The target is a bacterial HicB-like antitoxin domain protein.

Target sequence: MSDYQFTVVIEPDEEGFHAYVPALPGCHTFGATVEEARTNIIEAMELHIESMKEDGESVPVEREPVFITRLSVPLAV

Starting nanobody, numbered sequentially: EVQLVESGGGLVQPGGSLTLSCAASGFTVSDYEMAWYRQAPGKKRELVAYILTDGKTRYMKSVKGRFTISRDNAKNSVYLQMNSLRAEDTAVYYCAAWDETRPKPYWGQGTLVTVSS

All structures and outcomes here are model predictions, not experimental measurements.

## Design 1

Problem: What does changing the binder's CDR2 leucine 52 to phenylalanine do?

Solution: Computed binding is essentially unchanged. Neither version has a reliable pose from which to read contacts. The starting nanobody remains the template, the best design so far and the base for each replacement.

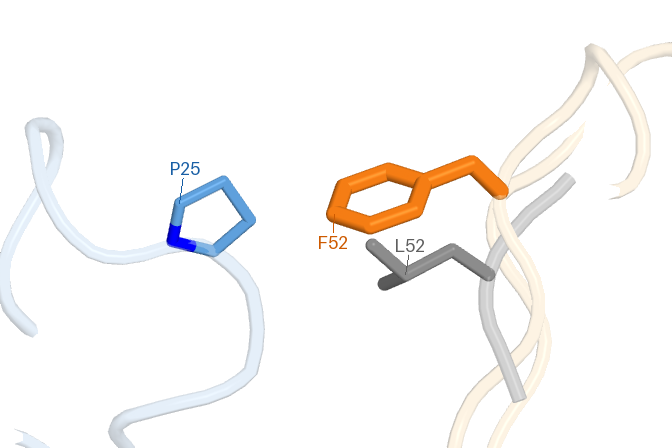
Leucine 52 (gray) to phenylalanine (orange), with target Pro25 (blue). These views use one predicted model apiece and draw its polar contacts as dashes; the text follows the consensus of the predictions, so the two can differ.

## Design 2

Problem: How does leucine 52 to valine compare?

Solution: The calculation has no clear preference. With this smaller side chain, the binder's placement stays uncertain.

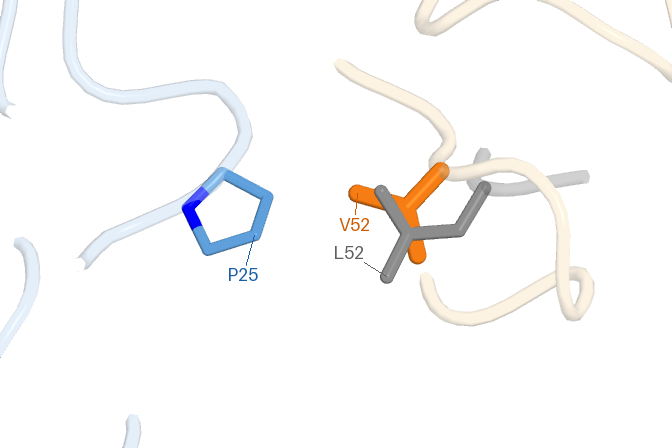
Leucine 52 to valine, with target Pro25.

## Design 3

Problem: What follows from changing CDR2 arginine 58 to serine?

Solution: Computed binding goes down. A long, charged side chain becomes short and polar, but no dependable contacts explain the loss.

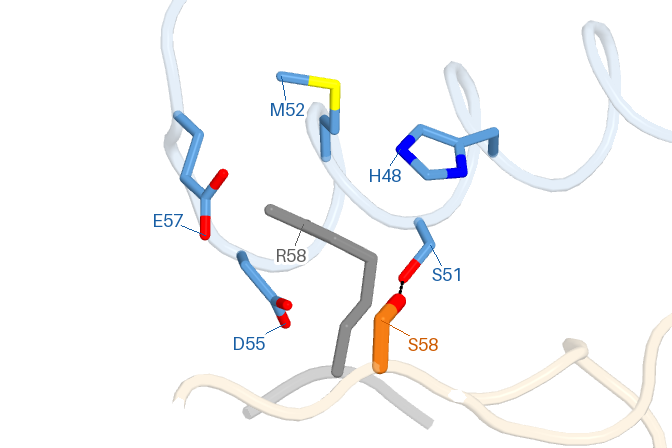
Arginine 58 to serine, with target His48, Asp55 and Glu57.

## Design 4

Problem: In CDR3, how does proline 103 to asparagine fare?

Solution: Predicted binding holds level. Removing proline's backbone constraint leaves the pose unresolved.

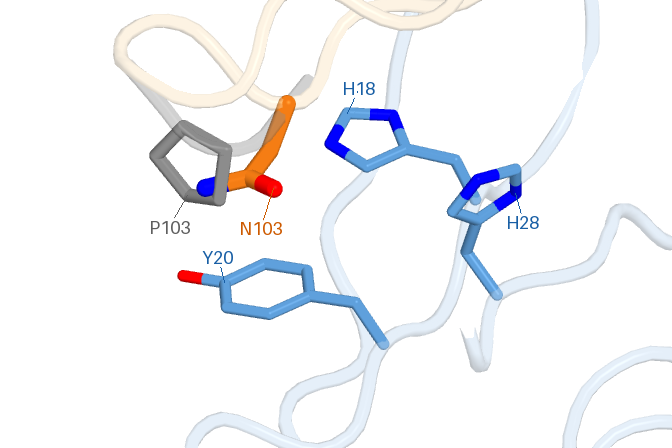
Proline 103 to asparagine, with target His18, Tyr20 and His28.

## Design 5

Problem: What about CDR2 tyrosine 59 to phenylalanine?

Solution: Computed binding stays about the same without the hydroxyl, and the complex remains uncertain.

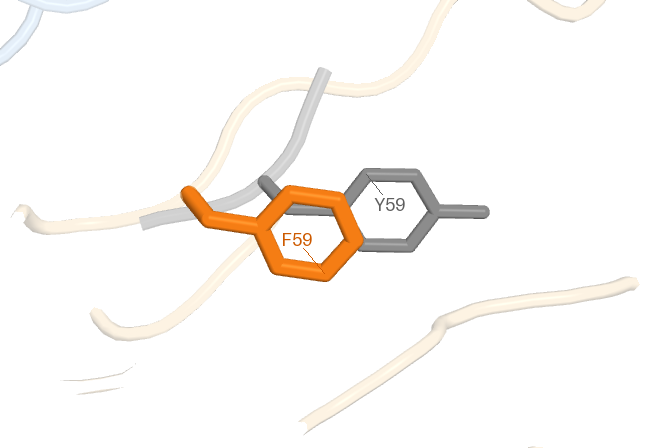
Tyrosine 59 to phenylalanine, with no target residue near enough to draw.

## Design 6

Problem: How does arginine 58 to histidine fare?

Solution: This replacement is disfavored by the calculation. Histidine is shorter and mostly neutral, but without a trustworthy pose the cause is unclear.

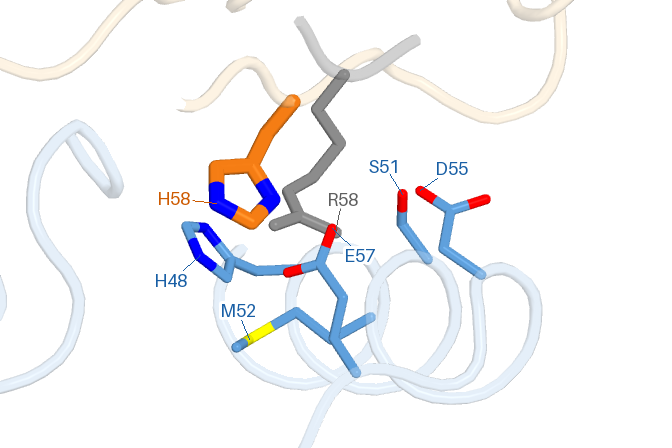
Arginine 58 to histidine, with target His48, Asp55 and Glu57.

## Design 7

Problem: What does leucine 52 to isoleucine do?

Solution: Predicted binding hardly moves. Like phenylalanine and valine, this hydrophobic alternative does not settle the pose, and the starting sequence remains the template.

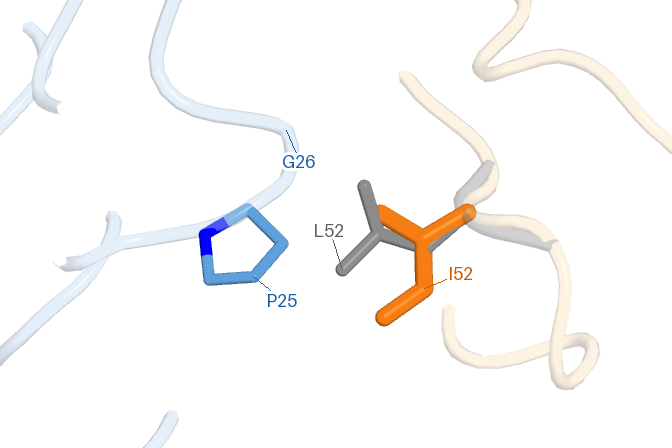
Leucine 52 to isoleucine, with target Pro25 and Gly26 and the old binder superimposed on the new pose.

## Design 8

Problem: What follows from changing CDR3 proline 105 to leucine?

Solution: Computed binding goes up, and a credible pose emerges. Leu105 rests against target His28 and Phe30, while its backbone hydrogen-bonds to target Asp13. Leucine offers both a longer hydrophobic reach and the backbone NH that proline lacks, and either may help. This design becomes the template.

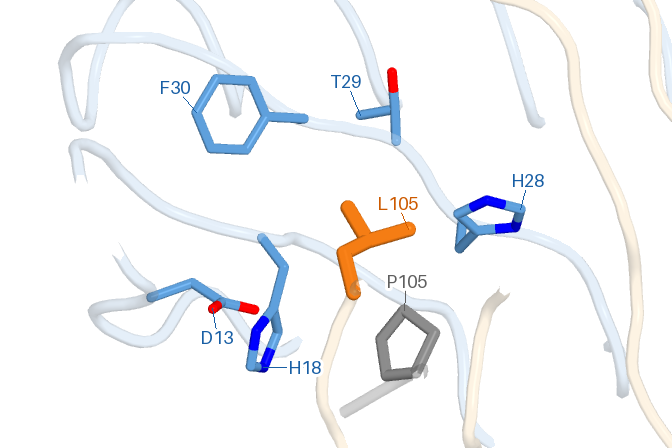
Proline 105 to leucine, with target Asp13, His28 and Phe30.

## Design 9

Problem: How does CDR3 tryptophan 98 to arginine compare with this template?

Solution: It is a poorer predicted binder. Trp98 lies against target His18, Tyr20 and His28, whereas arginine leaves the pose uncertain. A flexible, charged chain probably covers these rings less well than a broad indole.

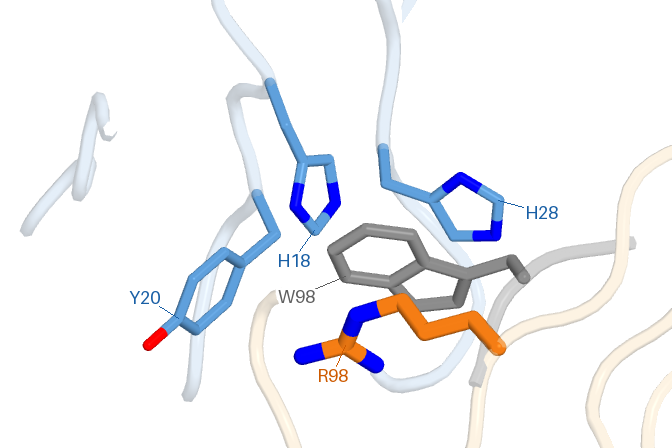
Tryptophan 98 to arginine, with target His18, Tyr20 and His28.

## Design 10

Problem: What about proline 103 to threonine?

Solution: The replacement is predicted to diminish binding. Pro103 nestles against target His18 and Tyr20, and threonine yields no reliable placement. Proline's ring may both fit these aromatics and hold the loop in shape.

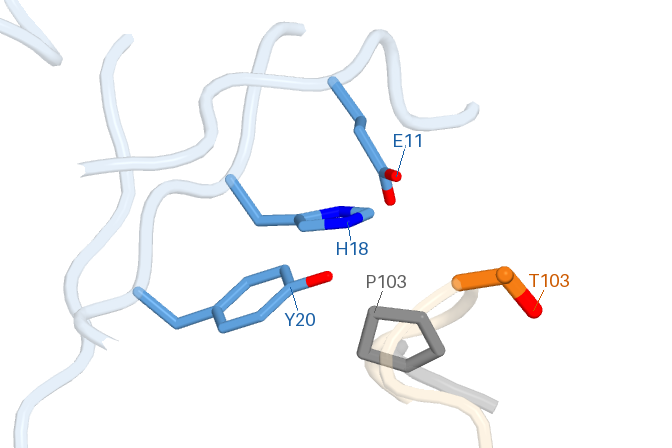
Proline 103 to threonine, with target Glu11, His18 and Tyr20.

## Design 11

Problem: How does proline 103 to glutamine fare?

Solution: Computed binding goes down. The pose that sets proline against target His18 and Tyr20 becomes doubtful, suggesting a poor fit for polar side chains. Asparagine's neutral result comes from a template with no settled pose to lose.

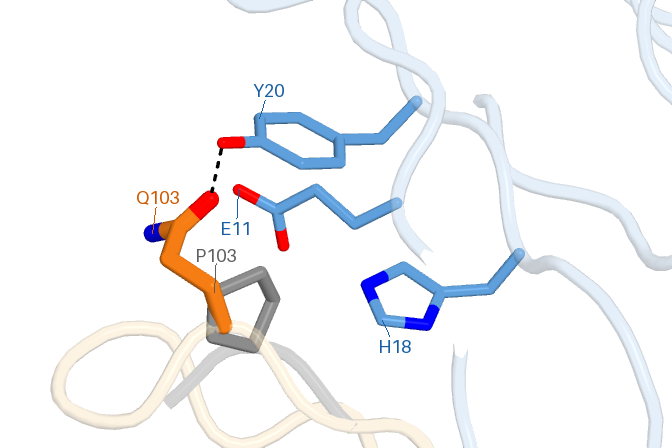
Proline 103 to glutamine, with target Glu11, His18 and Tyr20.

## Design 12

Problem: In CDR1, what does glutamate 33 to phenylalanine do?

Solution: It is predicted to boost binding. Glu33 touches target Gly26, while Phe33 covers both Pro25 and Gly26, an uncharged stretch of loop that plausibly prefers a ring to a carboxylate. Binder Leu52 loses contact with target Gly26, but Glu100 gains a hydrogen bond to that glycine's backbone, and Arg58 gains a salt bridge to target Asp55. Phe33 joins Leu105 in the template.

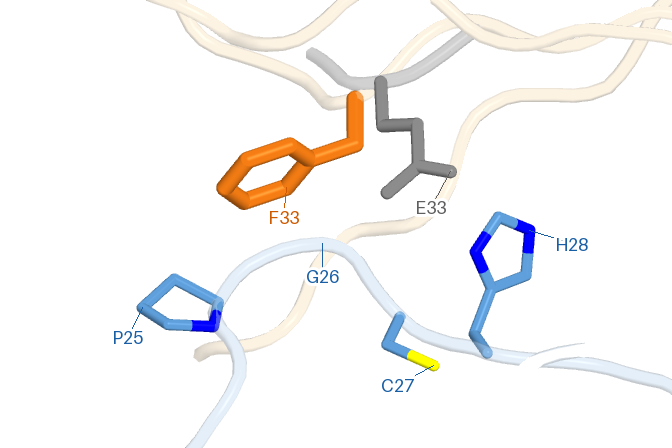
Glutamate 33 to phenylalanine, with target Pro25, Gly26, Cys27 and His28.

## Design 13

Problem: What follows from tryptophan 98 to histidine?

Solution: Computed binding goes down sharply, and the binder can no longer be placed reliably. Histidine is aromatic, but probably too small to span target His18, Tyr20 and His28 as tryptophan does.

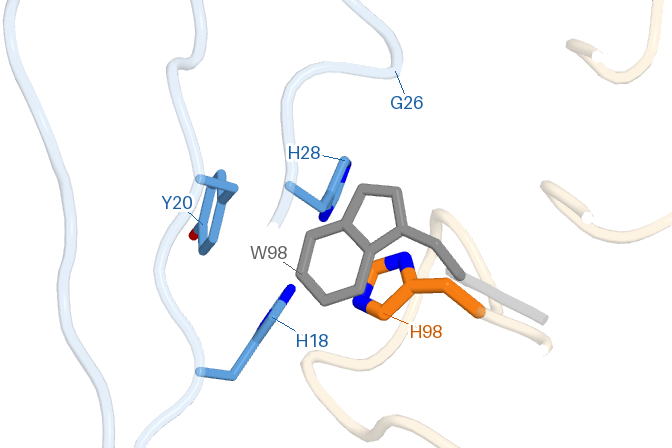
Tryptophan 98 to histidine, with target His18, Tyr20 and His28.

## Design 14

Problem: How does arginine 58 to leucine fare?

Solution: This design is favored by the calculation. Leucine gives up arginine's salt bridges to target Asp55 and Glu57, keeps contact with His48 and adds Leu47 on the same target helix. Hydrophobic packing may outweigh those charge pairs, which would fit the losses with the more polar serine and histidine on the starting template.

Shifts elsewhere may contribute. Binder Tyr50 moves its hydrogen bond from target His48 to the backbone of His28 and leans on that residue, while binder Arg45 meets target Phe30. Binder Lys44 and Lys56 lose packing against target Asn40 and Glu57, respectively. Leu58 enters the template.

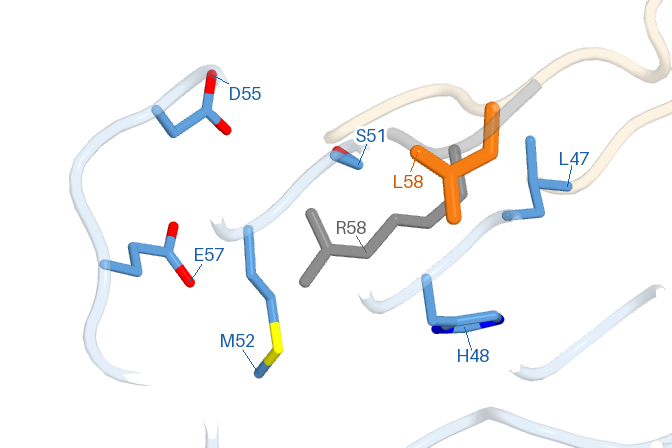
Arginine 58 to leucine, with target Leu47, His48, Asp55 and Glu57.

## Design 15

Problem: What does proline 103 to leucine do?

Solution: It gives a poorer predicted binder. Leu103 still touches target Tyr20 and trades packing on target His18 for a backbone hydrogen bond. However, binder Lys104 and Leu105 both lose their bonds to target Asp13, and Leu105 exchanges target Phe30 for His18. Proline seems to position its neighbors in a way that hydrophobicity alone cannot.

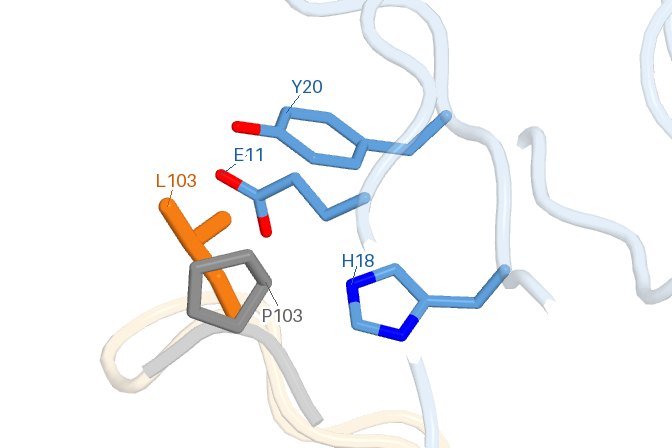
Proline 103 to leucine, with target Glu11, His18 and Tyr20.

## Design 16

Problem: What about tryptophan 98 to glutamine?

Solution: The calculation strongly disfavors it. Of tryptophan's three target partners, glutamine keeps only His28. The binder also loses Glu100's bond to target Gly26 and the bonds from Lys104 and Leu105 to target Asp13. New contacts, from Tyr37 to target His28 and Thr29 and from Leu105 to target His18, do not compensate. The indole probably anchors much of CDR3.

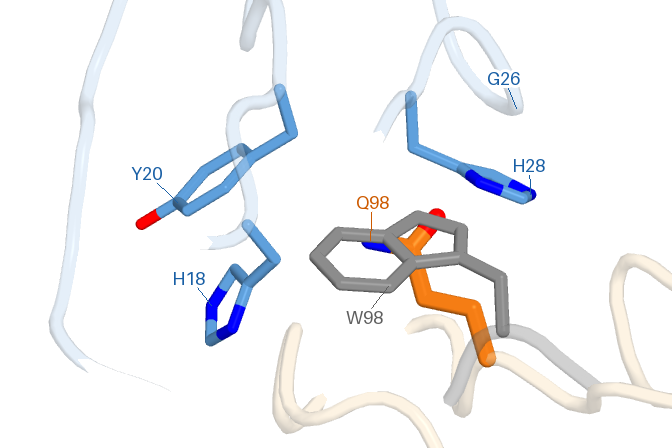
Tryptophan 98 to glutamine, with target His18, Tyr20, Gly26 and His28.

## Design 17

Problem: How does CDR3 lysine 104 to asparagine compare?

Solution: Computed binding goes down. Lysine forms salt bridges with target Asp13 and Glu14, whereas the short, neutral asparagine only grazes target His18. Binder Leu105 also gains contact with His18 but loses target Phe30 and its backbone bond to Asp13.

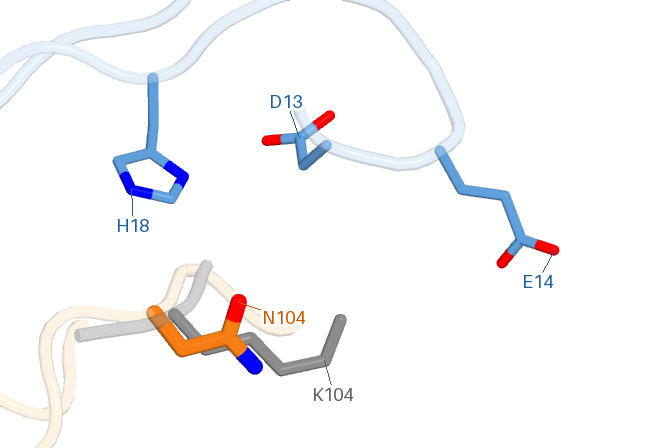
Lysine 104 to asparagine, with target Asp13, Glu14 and His18.

## Design 18

Problem: What does lysine 104 to arginine do?

Solution: Predicted binding is about equal, so the template keeps lysine. Arginine only brushes target Asp13, Glu14 and His18, so close salt bridges appear dispensable. Unlike asparagine, it preserves the positive charge and Leu105's contacts, either of which could explain the tolerance.

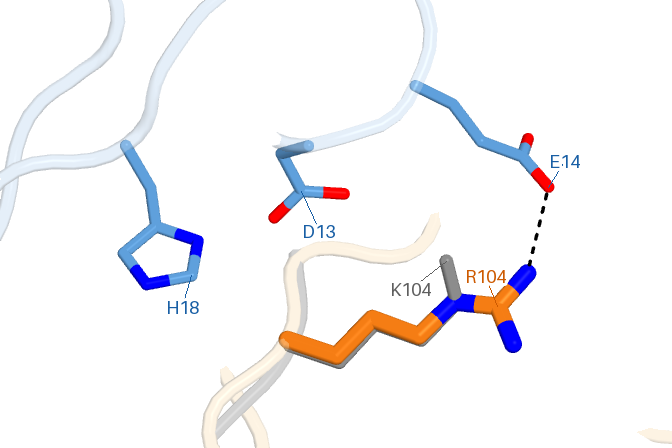
Lysine 104 to arginine, with target Asp13, Glu14 and His18.

## What the target wants

Design 14 is the best overall, combining glutamate 33 to phenylalanine, arginine 58 to leucine and proline 105 to leucine. It is a far better predicted binder than the starting nanobody, although its interface is modelled with only moderate confidence.

Final sequence: EVQLVESGGGLVQPGGSLTLSCAASGFTVSDYFMAWYRQAPGKKRELVAYILTDGKTLYMKSVKGRFTISRDNAKNSVYLQMNSLRAEDTAVYYCAAWDETRPKLYWGQGTLVTVSS

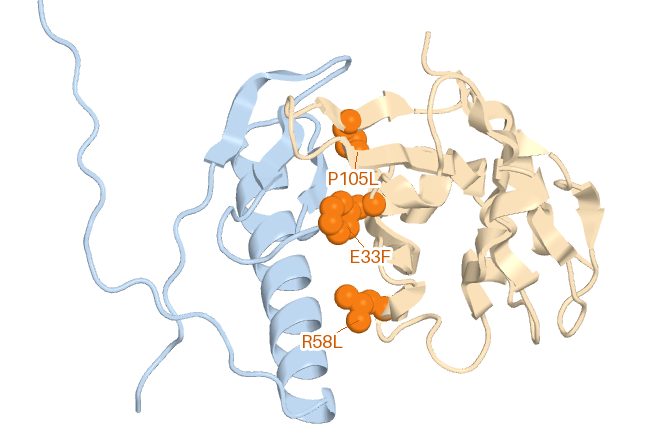
The final complex, with the target pale blue, the binder pale orange and the replaced side chains as orange spheres.

The predictions favor a CDR3 that covers the target's aromatic patch of His18, Tyr20, His28 and Phe30. That means a large indole at binder position 98, a rigid proline at 103, and a leucine at 105 whose backbone can bond to target Asp13. Position 104, beside the target's acidic loop, takes lysine or arginine. Outside CDR3, the calculation prefers phenylalanine at 33, against target Pro25 and Gly26, and leucine at 58, against target Leu47 and His48.

The replacements to avoid most are those of Trp98, where arginine, histidine and glutamine all lower computed binding. The predictions also weigh against replacing Pro103 once the pose is established, against asparagine at 104, and against serine or histidine at 58.